# Review of minibinder mutations against a molybdenum-pterin-binding protein

The target was the molybdenum-pterin-binding protein of Caminibacter mediatlanticus.

Target sequence, possibly a single domain: MNEIVCNLKEIKSKDNINLLTFEKDNNLIQVLILQMNVGLKLGDKAVLYIKPTKIFLSKEKYLFDNVLPVNILDIRKGEIVSLIKAKFIDSVFEVVMLNEYINFEKKAFMLFKASDISIRKKID

Starting binder sequence: MTEEEREKVREIGRKWLGEGVKKIPVESVDMQIYFIFVVNEALNYFEDRGKLVPPQEVRDILEEVFNEVKNQ

The predicted pose of the binder on its target:
Amino acid sequence: MNEIVCNLKEIKSKDNINLLTFEKDNNLIQVLILQMNVGLKLGDKAVLYIKPTKIFLSKEKYLFDNVLPVNILDIRKGEIVSLIKAKFIDSVFEVVMLNEYINFEKKAFMLFKASDISIRKKID
Amino acid sequence: MTEEEREKVREIGRKWLGEGVKKIPVESVDMQIYFIFVVNEALNYFEDRGKLVPPQEVRDILEEVFNEVKNQ
Repeated sequence: MNEIVCNLKEIKSKDNINLLTFEKDNNLIQVLILQMNVGLKLGDKAVLYIKPTKIFLSKEKYLFDNVLPVNILDIRKGEIVSLIKAKFIDSVFEVVMLNEYINFEKKAFMLFKASDISIRKKID
Repeated sequence: MTEEEREKVREIGRKWLGEGVKKIPVESVDMQIYFIFVVNEALNYFEDRGKLVPPQEVRDILEEVFNEVKNQ
């Protein structure tokens, strides 16, 4: 849940800031980190993780660090926030959003900052 | 995860899920959302100490703890 298995395509580094660009099915996923804890090389496969509270879903496509198309599987309305399940390719995401900002039904774009997604492990 | 790390996750779970089940209906969507915040709390604990632990293993442990505390 909330994990993306993808391949490291590009590393761009300056002043201890590392921008890693991953790829899954021609979708780019950018990760900003201050240090490389996982020993990744170009072409390596890794598991990325993003917390449900760091994802925004929108009917409209916006210019953002990460923009991924998703299918909405379920919307469960709570008192203040809703729990949404969304599918990106073969990955299912739980998303927690304020009730007022849910403007989608079947399809949406998953938006998140490059600094809000992390590398959890390398796949050997 | 080490057994010490697993026991720390259980400790966090007993604290927060133990409180949550007293205030939130256990079969509600609000309880499911609260559970997600507890998973985040456990992950943050390790991240603050420079450790990245497997999120699914943390979630599995917290599900076990939830089942324990909701029956008390």

All structures and changes in binding were computed predictions for each variant; none was measured.

## F to E at position 37

With F to E at position 37, the starting design, which served as the first reference, remained the better predicted binder. F37, in the binder's second helix, had rested against target T53. The candidate could not be placed reliably on the target, but a carboxylate was plausibly a poor substitute for a nonpolar ring.

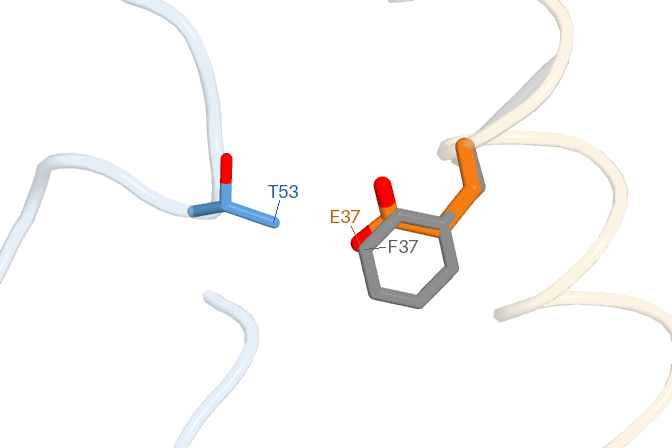
F to E at position 37, with the old side chain in gray, the new one in orange and target T53 in blue. The close-ups each come from a single predicted structure, whose polar contacts are dashed; only those that persist from model to model count as bonds in the text.

## L to F at position 43

When it carried L to F at position 43, the binder was predicted to fall far short of the reference. L43, on helix 2, had packed against target Y49 and K51. The candidate had no dependable bound structure, so crowding by the larger, rigid ring was only a possible cause.

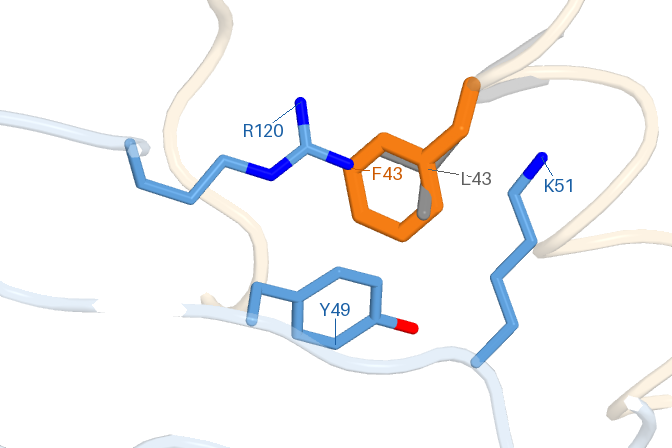
L to F at position 43, beside target Y49, K51 and R120.

## I to S at position 36

Introducing I to S at position 36 lowered predicted binding sharply. I36 had reached from helix 2 into a largely nonpolar patch formed by target P52, L83, E94 and V96. Where the candidate sat was uncertain, but a small, polar serine probably could not cover that surface.

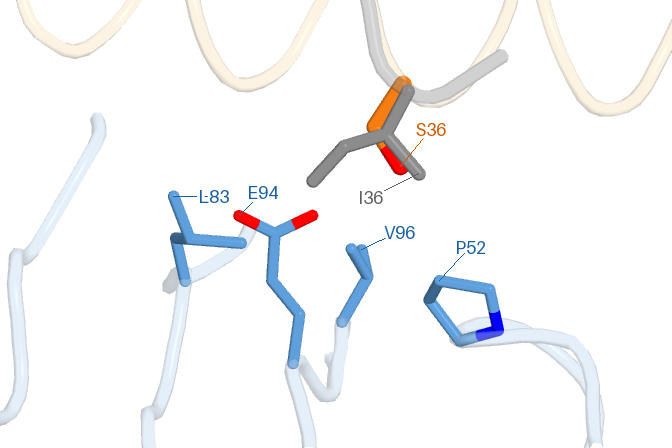
I to S at position 36, among target P52, L83, E94 and V96.

## V to P at position 29

With V to P at position 29, the candidate roughly matched the reference in predicted binding. V29, on helix 2, had touched target R76, and proline reached K77 as well. Binder D30 also met target G78, and binder F37 met target V96. The added contacts brought no clear advantage, and valine stayed.

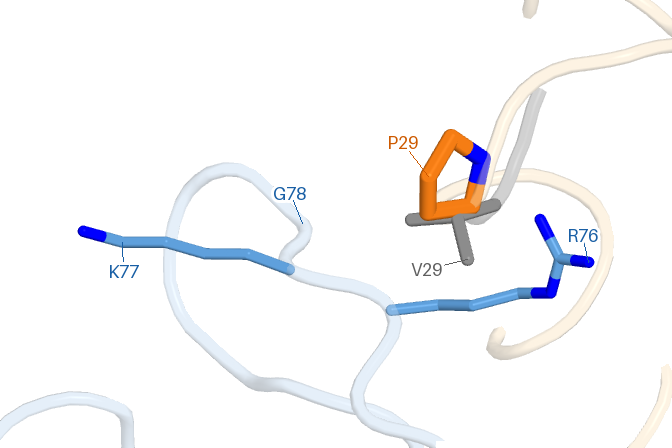
V to P at position 29, near target R76, K77 and G78.

## N to Y at position 40

With N to Y at position 40 included, the binder was predicted to underperform the reference by a wide margin. N40, on helix 2, had formed a hydrogen bond with target T53. No trustworthy arrangement emerged for the candidate; tyrosine may have been too bulky for this part of the interface.

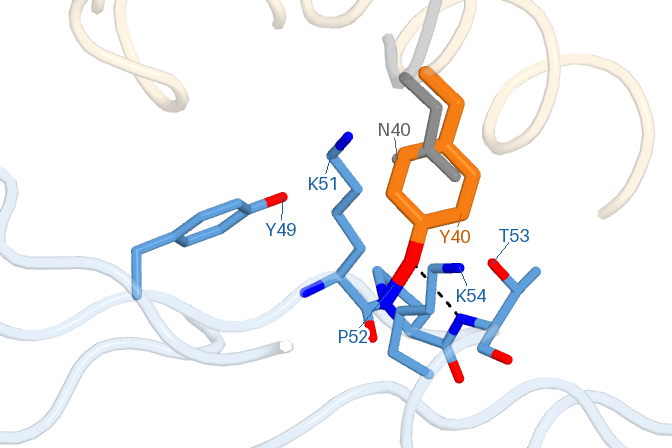
N to Y at position 40, with target Y49, K51, P52, T53 and K54.

## Q to E at position 32

Introducing Q to E at position 32 raised predicted binding. The hydrogen bond from Q32, on helix 2, to target R76 became a salt bridge. Glutamate has nearly the shape of glutamine, so the gain probably came from setting a negative charge against an arginine already within reach. This candidate became the reference.

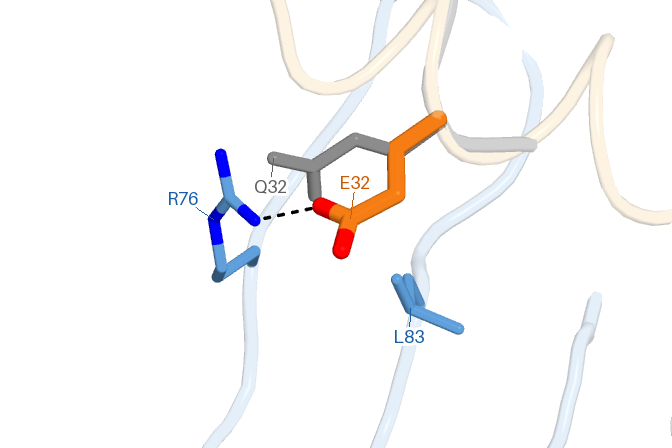
Q to E at position 32, beside target R76 and L83.

## E to S at position 47

After E to S at position 47, the reference was by far the better predicted binder. E47, on helix 2, had formed salt bridges with target K51 and R120. The candidate's placement was unreliable, but serine presumably lacked both the charge and the reach to replace them.

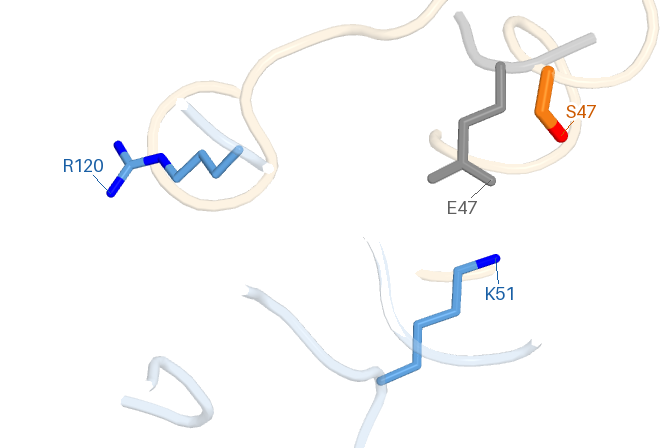
E to S at position 47, with target K51 and R120.

## I to H at position 36

A binder carrying I to H at position 36 was expected to bind much less well than the reference. In that reference, I36 lay against target P52, L83 and V96. No credible complex was found with histidine, whose flat, polar ring likely suited these nonpolar neighbors poorly.

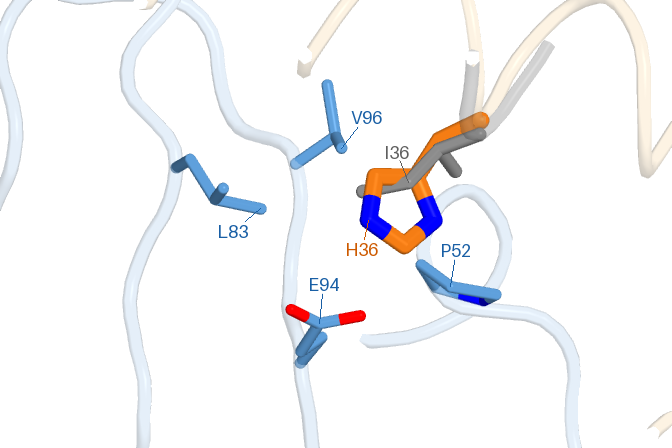
I to H at position 36, among target P52, L83, E94 and V96.

## V to A at position 29

Introducing V to A at position 29 left predicted binding essentially intact. Alanine still touched target R76, while binder E27 gained a backbone hydrogen bond to that arginine and binder F37 reached target V96. As with proline, the position appeared tolerant of a compact replacement. The mutation was not carried forward.

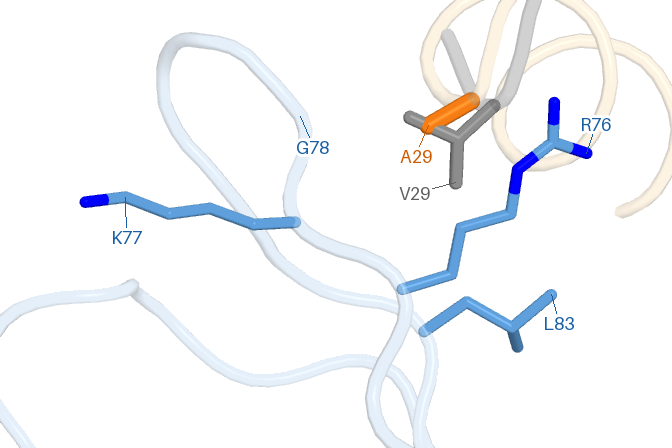
V to A at position 29, near target R76, K77, G78 and L83.

## N to D at position 44

With N to D at position 44, the candidate outperformed the reference in predicted binding. N44, on helix 2, had hydrogen-bonded to target K51, and aspartate formed a salt bridge instead. As at position 32, an acid seemed to suit a basic partner better than an amide of similar shape. The new reference carried E32 and D44.

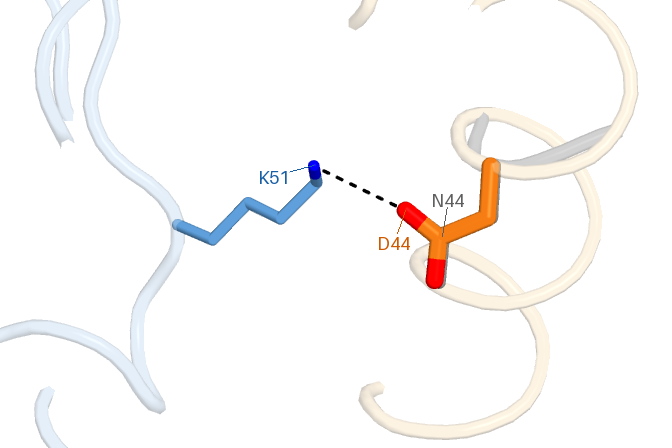
N to D at position 44, beside target K51.

## E to Y at position 47

When E to Y at position 47 was included, the binder trailed far behind the reference in predicted binding. The candidate could not be positioned with confidence. Tyrosine offered more reach than serine had, which suggested that target K51 and R120 needed the charge behind the original salt bridges.

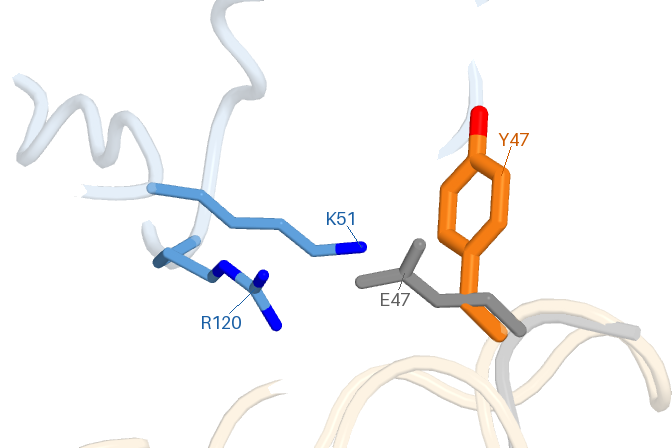
E to Y at position 47, with target K51 and R120.

## N to V at position 40

Introducing N to V at position 40 strengthened predicted binding. In the reference, N40 had leaned on target K51 and hydrogen-bonded to T53; valine kept only the K51 contact. The hydrogen bond was evidently dispensable, making bulk the likelier problem with the earlier tyrosine here. A compact nonpolar group may have better suited the hydrocarbon stem of the lysine. V40 joined E32 and D44 in the reference.

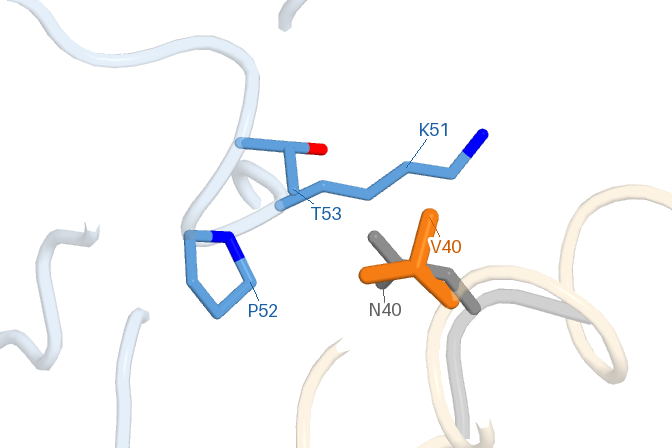
N to V at position 40, beside target K51, P52 and T53.

## F to Y at position 37

With F to Y at position 37, the candidate was about level with the reference as a predicted binder. Tyrosine preserved the contact with target T53 and also touched V96. The shared aromatic ring seemed to be what mattered, with the hydroxyl making little difference. F37 was retained.

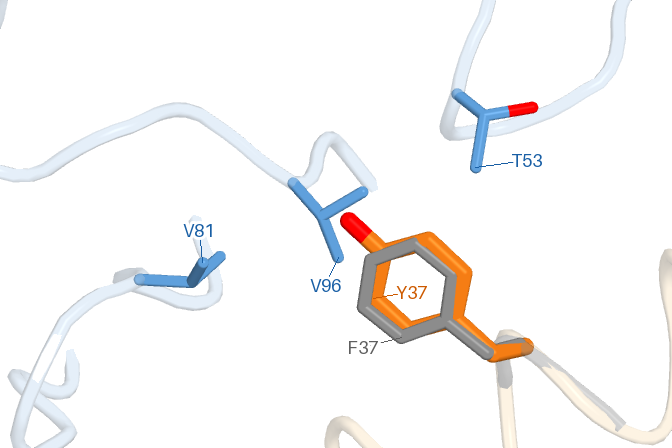
F to Y at position 37, near target T53, V81 and V96.

## D to Y at position 44

Carrying D to Y at position 44, the binder was predicted to underperform the reference. Tyrosine still lay against target K51, but the salt bridge was gone. Together with the earlier gain over asparagine, this pointed to charge as the useful property here, and D44 stayed.

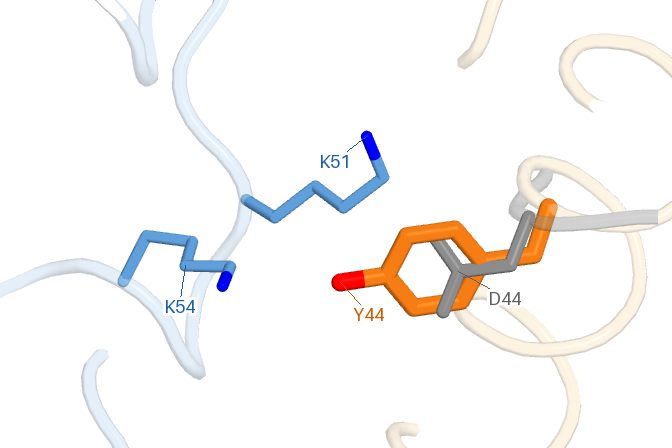
D to Y at position 44, with target K51 and K54.

## E to M at position 47

Introducing E to M at position 47 greatly reduced predicted binding. Methionine gave up the salt bridges to target K51 and R120 and found no lasting partner. Elsewhere, binder I36 lost target L83, binder V40 lost target K51, and binder loop residue V53 lost its backbone hydrogen bond to target R120, although binder V29 picked up target K77. Since methionine is close to glutamate in length, the charge had probably helped to seat the wider interface.

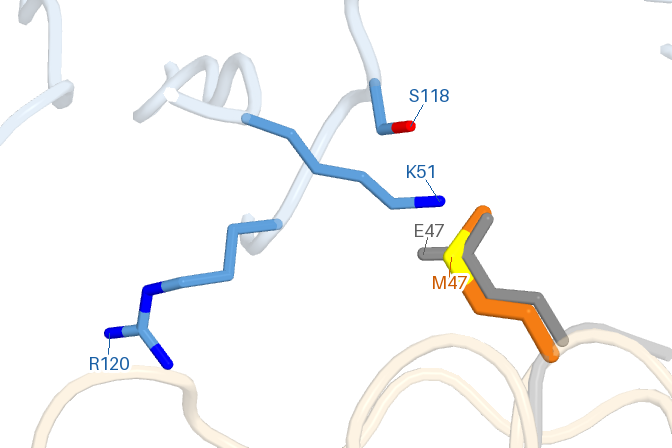
E to M at position 47, near target K51, S118 and R120.

## P to I at position 55

After P to I at position 55, the reference remained much the stronger predicted binder. P55, on helix 3, had nestled against target Y49 and R120. Isoleucine kept these neighbors and added target M1 and E3. Binder V29 also gained target K77 and G78, and binder I33 gained target V96. However, binder I36 parted from target L83 and V96, and binder L43 from target Y49. The binder seemed to have shifted at the expense of more valuable packing.

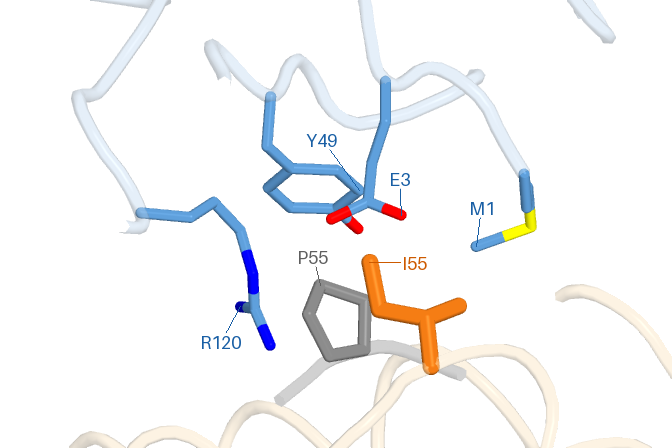
P to I at position 55, among target M1, E3, Y49 and R120.

## P to M at position 55

With P to M at position 55 in place, the binder fell well below the reference in computed binding. Methionine touched target M1 and Y49 but no longer R120. That exchange alone did not clearly explain so large a drop; proline's compact ring or its constraint on the backbone may have mattered.

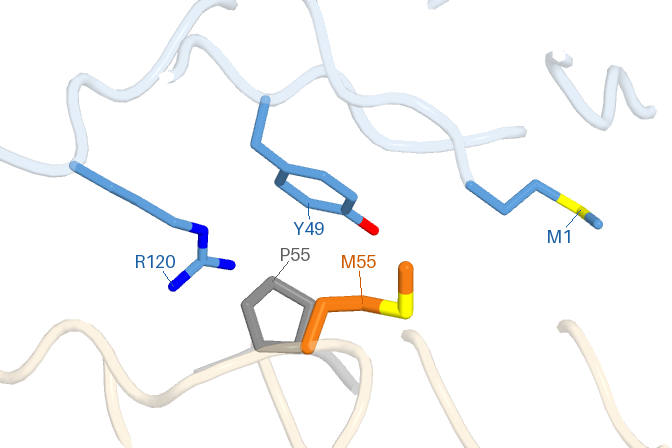
P to M at position 55, with target M1, Y49 and R120.

## P to K at position 55

Introducing P to K at position 55 cut predicted binding steeply. Lysine hydrogen-bonded to the backbone of target M1, lay against E3 and Y49, and formed a salt bridge with E3, while the R120 contact disappeared. These seemingly favorable additions did not account for the outcome. Like isoleucine and methionine, lysine may have been unable to reproduce proline's local geometry.

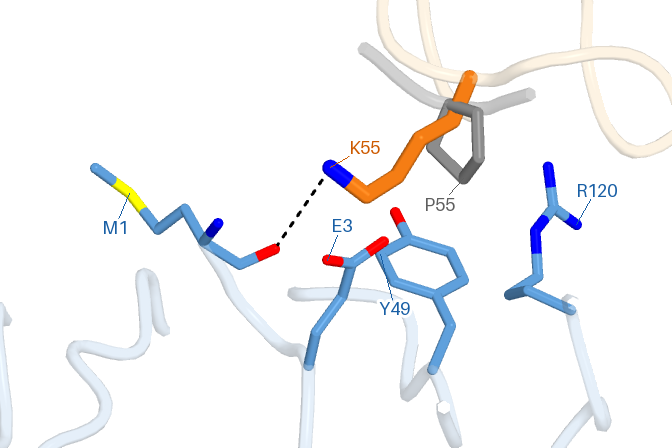
P to K at position 55, among target M1, E3, Y49 and R120.

## F to G at position 37

With F to G at position 37, the reference was still the better predicted binder. Removing the side chain ended the packing against target T53 and left no consistent contact in its place. Glycine may also have loosened helix 2, so the loss could have reflected both packing and helix stability.

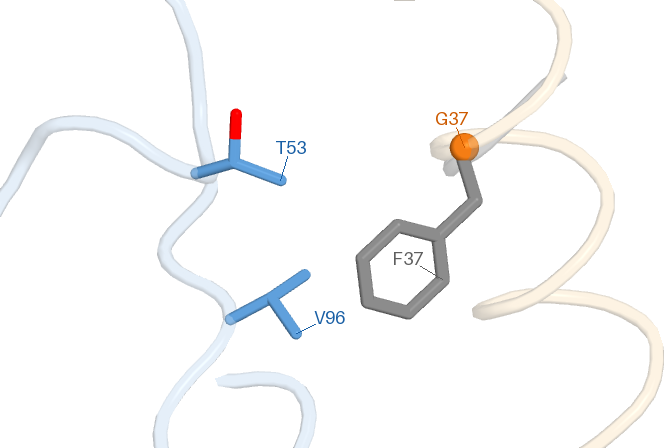
F to G at position 37, near target T53 and V96.

## The resulting design

The best design combined Q to E at position 32, N to V at position 40 and N to D at position 44. It was predicted to bind far better than the starting design, and its interface was modelled with confidence.

Final binder sequence: MTEEEREKVREIGRKWLGEGVKKIPVESVDMEIYFIFVVVEALDYFEDRGKLVPPQEVRDILEEVFNEVKNQ

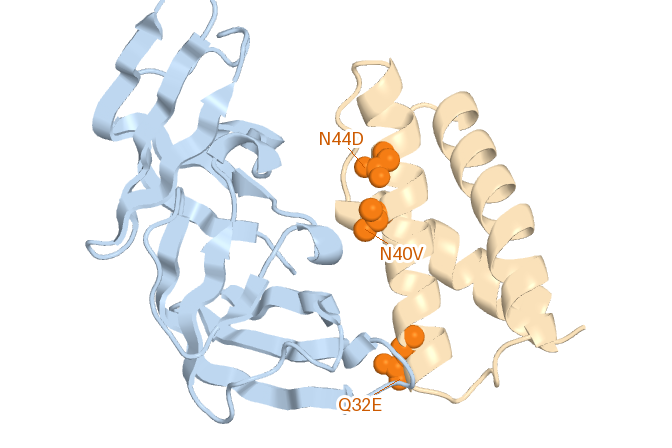
The whole final complex, with the target in pale blue, the binder in pale orange and side chains that differ from the start as orange spheres.

## What the predictions favored

The predictions favored acidic binder residues opposite the target's basic ones: E32 against R76, D44 against K51, and E47 against K51 and R120. Converting an amide to its matching acid helped at positions 32 and 44, whereas every neutral replacement tried for E47 was very costly.

Between those charges, the preferred binder surface was nonpolar and closely fitted. It placed I36 on target P52, L83 and V96, an aromatic ring at position 37 on target T53, a compact V40 on target K51, and L43 on target Y49 and K51. On helix 3, P55 against target Y49 and R120 was strongly preferred to every alternative tried.

Binder position 29 accepted alanine or proline without clear benefit. Other contacts were never tested by mutation, so their importance remained open: binder I33 with target V81, S82 and L83, binder R59 with target E94, and the backbone hydrogen bond between binder V53 and target R120. The same held for binder D30, which hydrogen-bonded to the backbone of target E79 while lying near its like charge.

The predictions argued against polar residues at binder position 36, removing the ring at 37, bulky aromatics at 40 or 43, losing the negative charge at 44 or 47, and replacing the proline at 55, even where the replacement reached more of the target.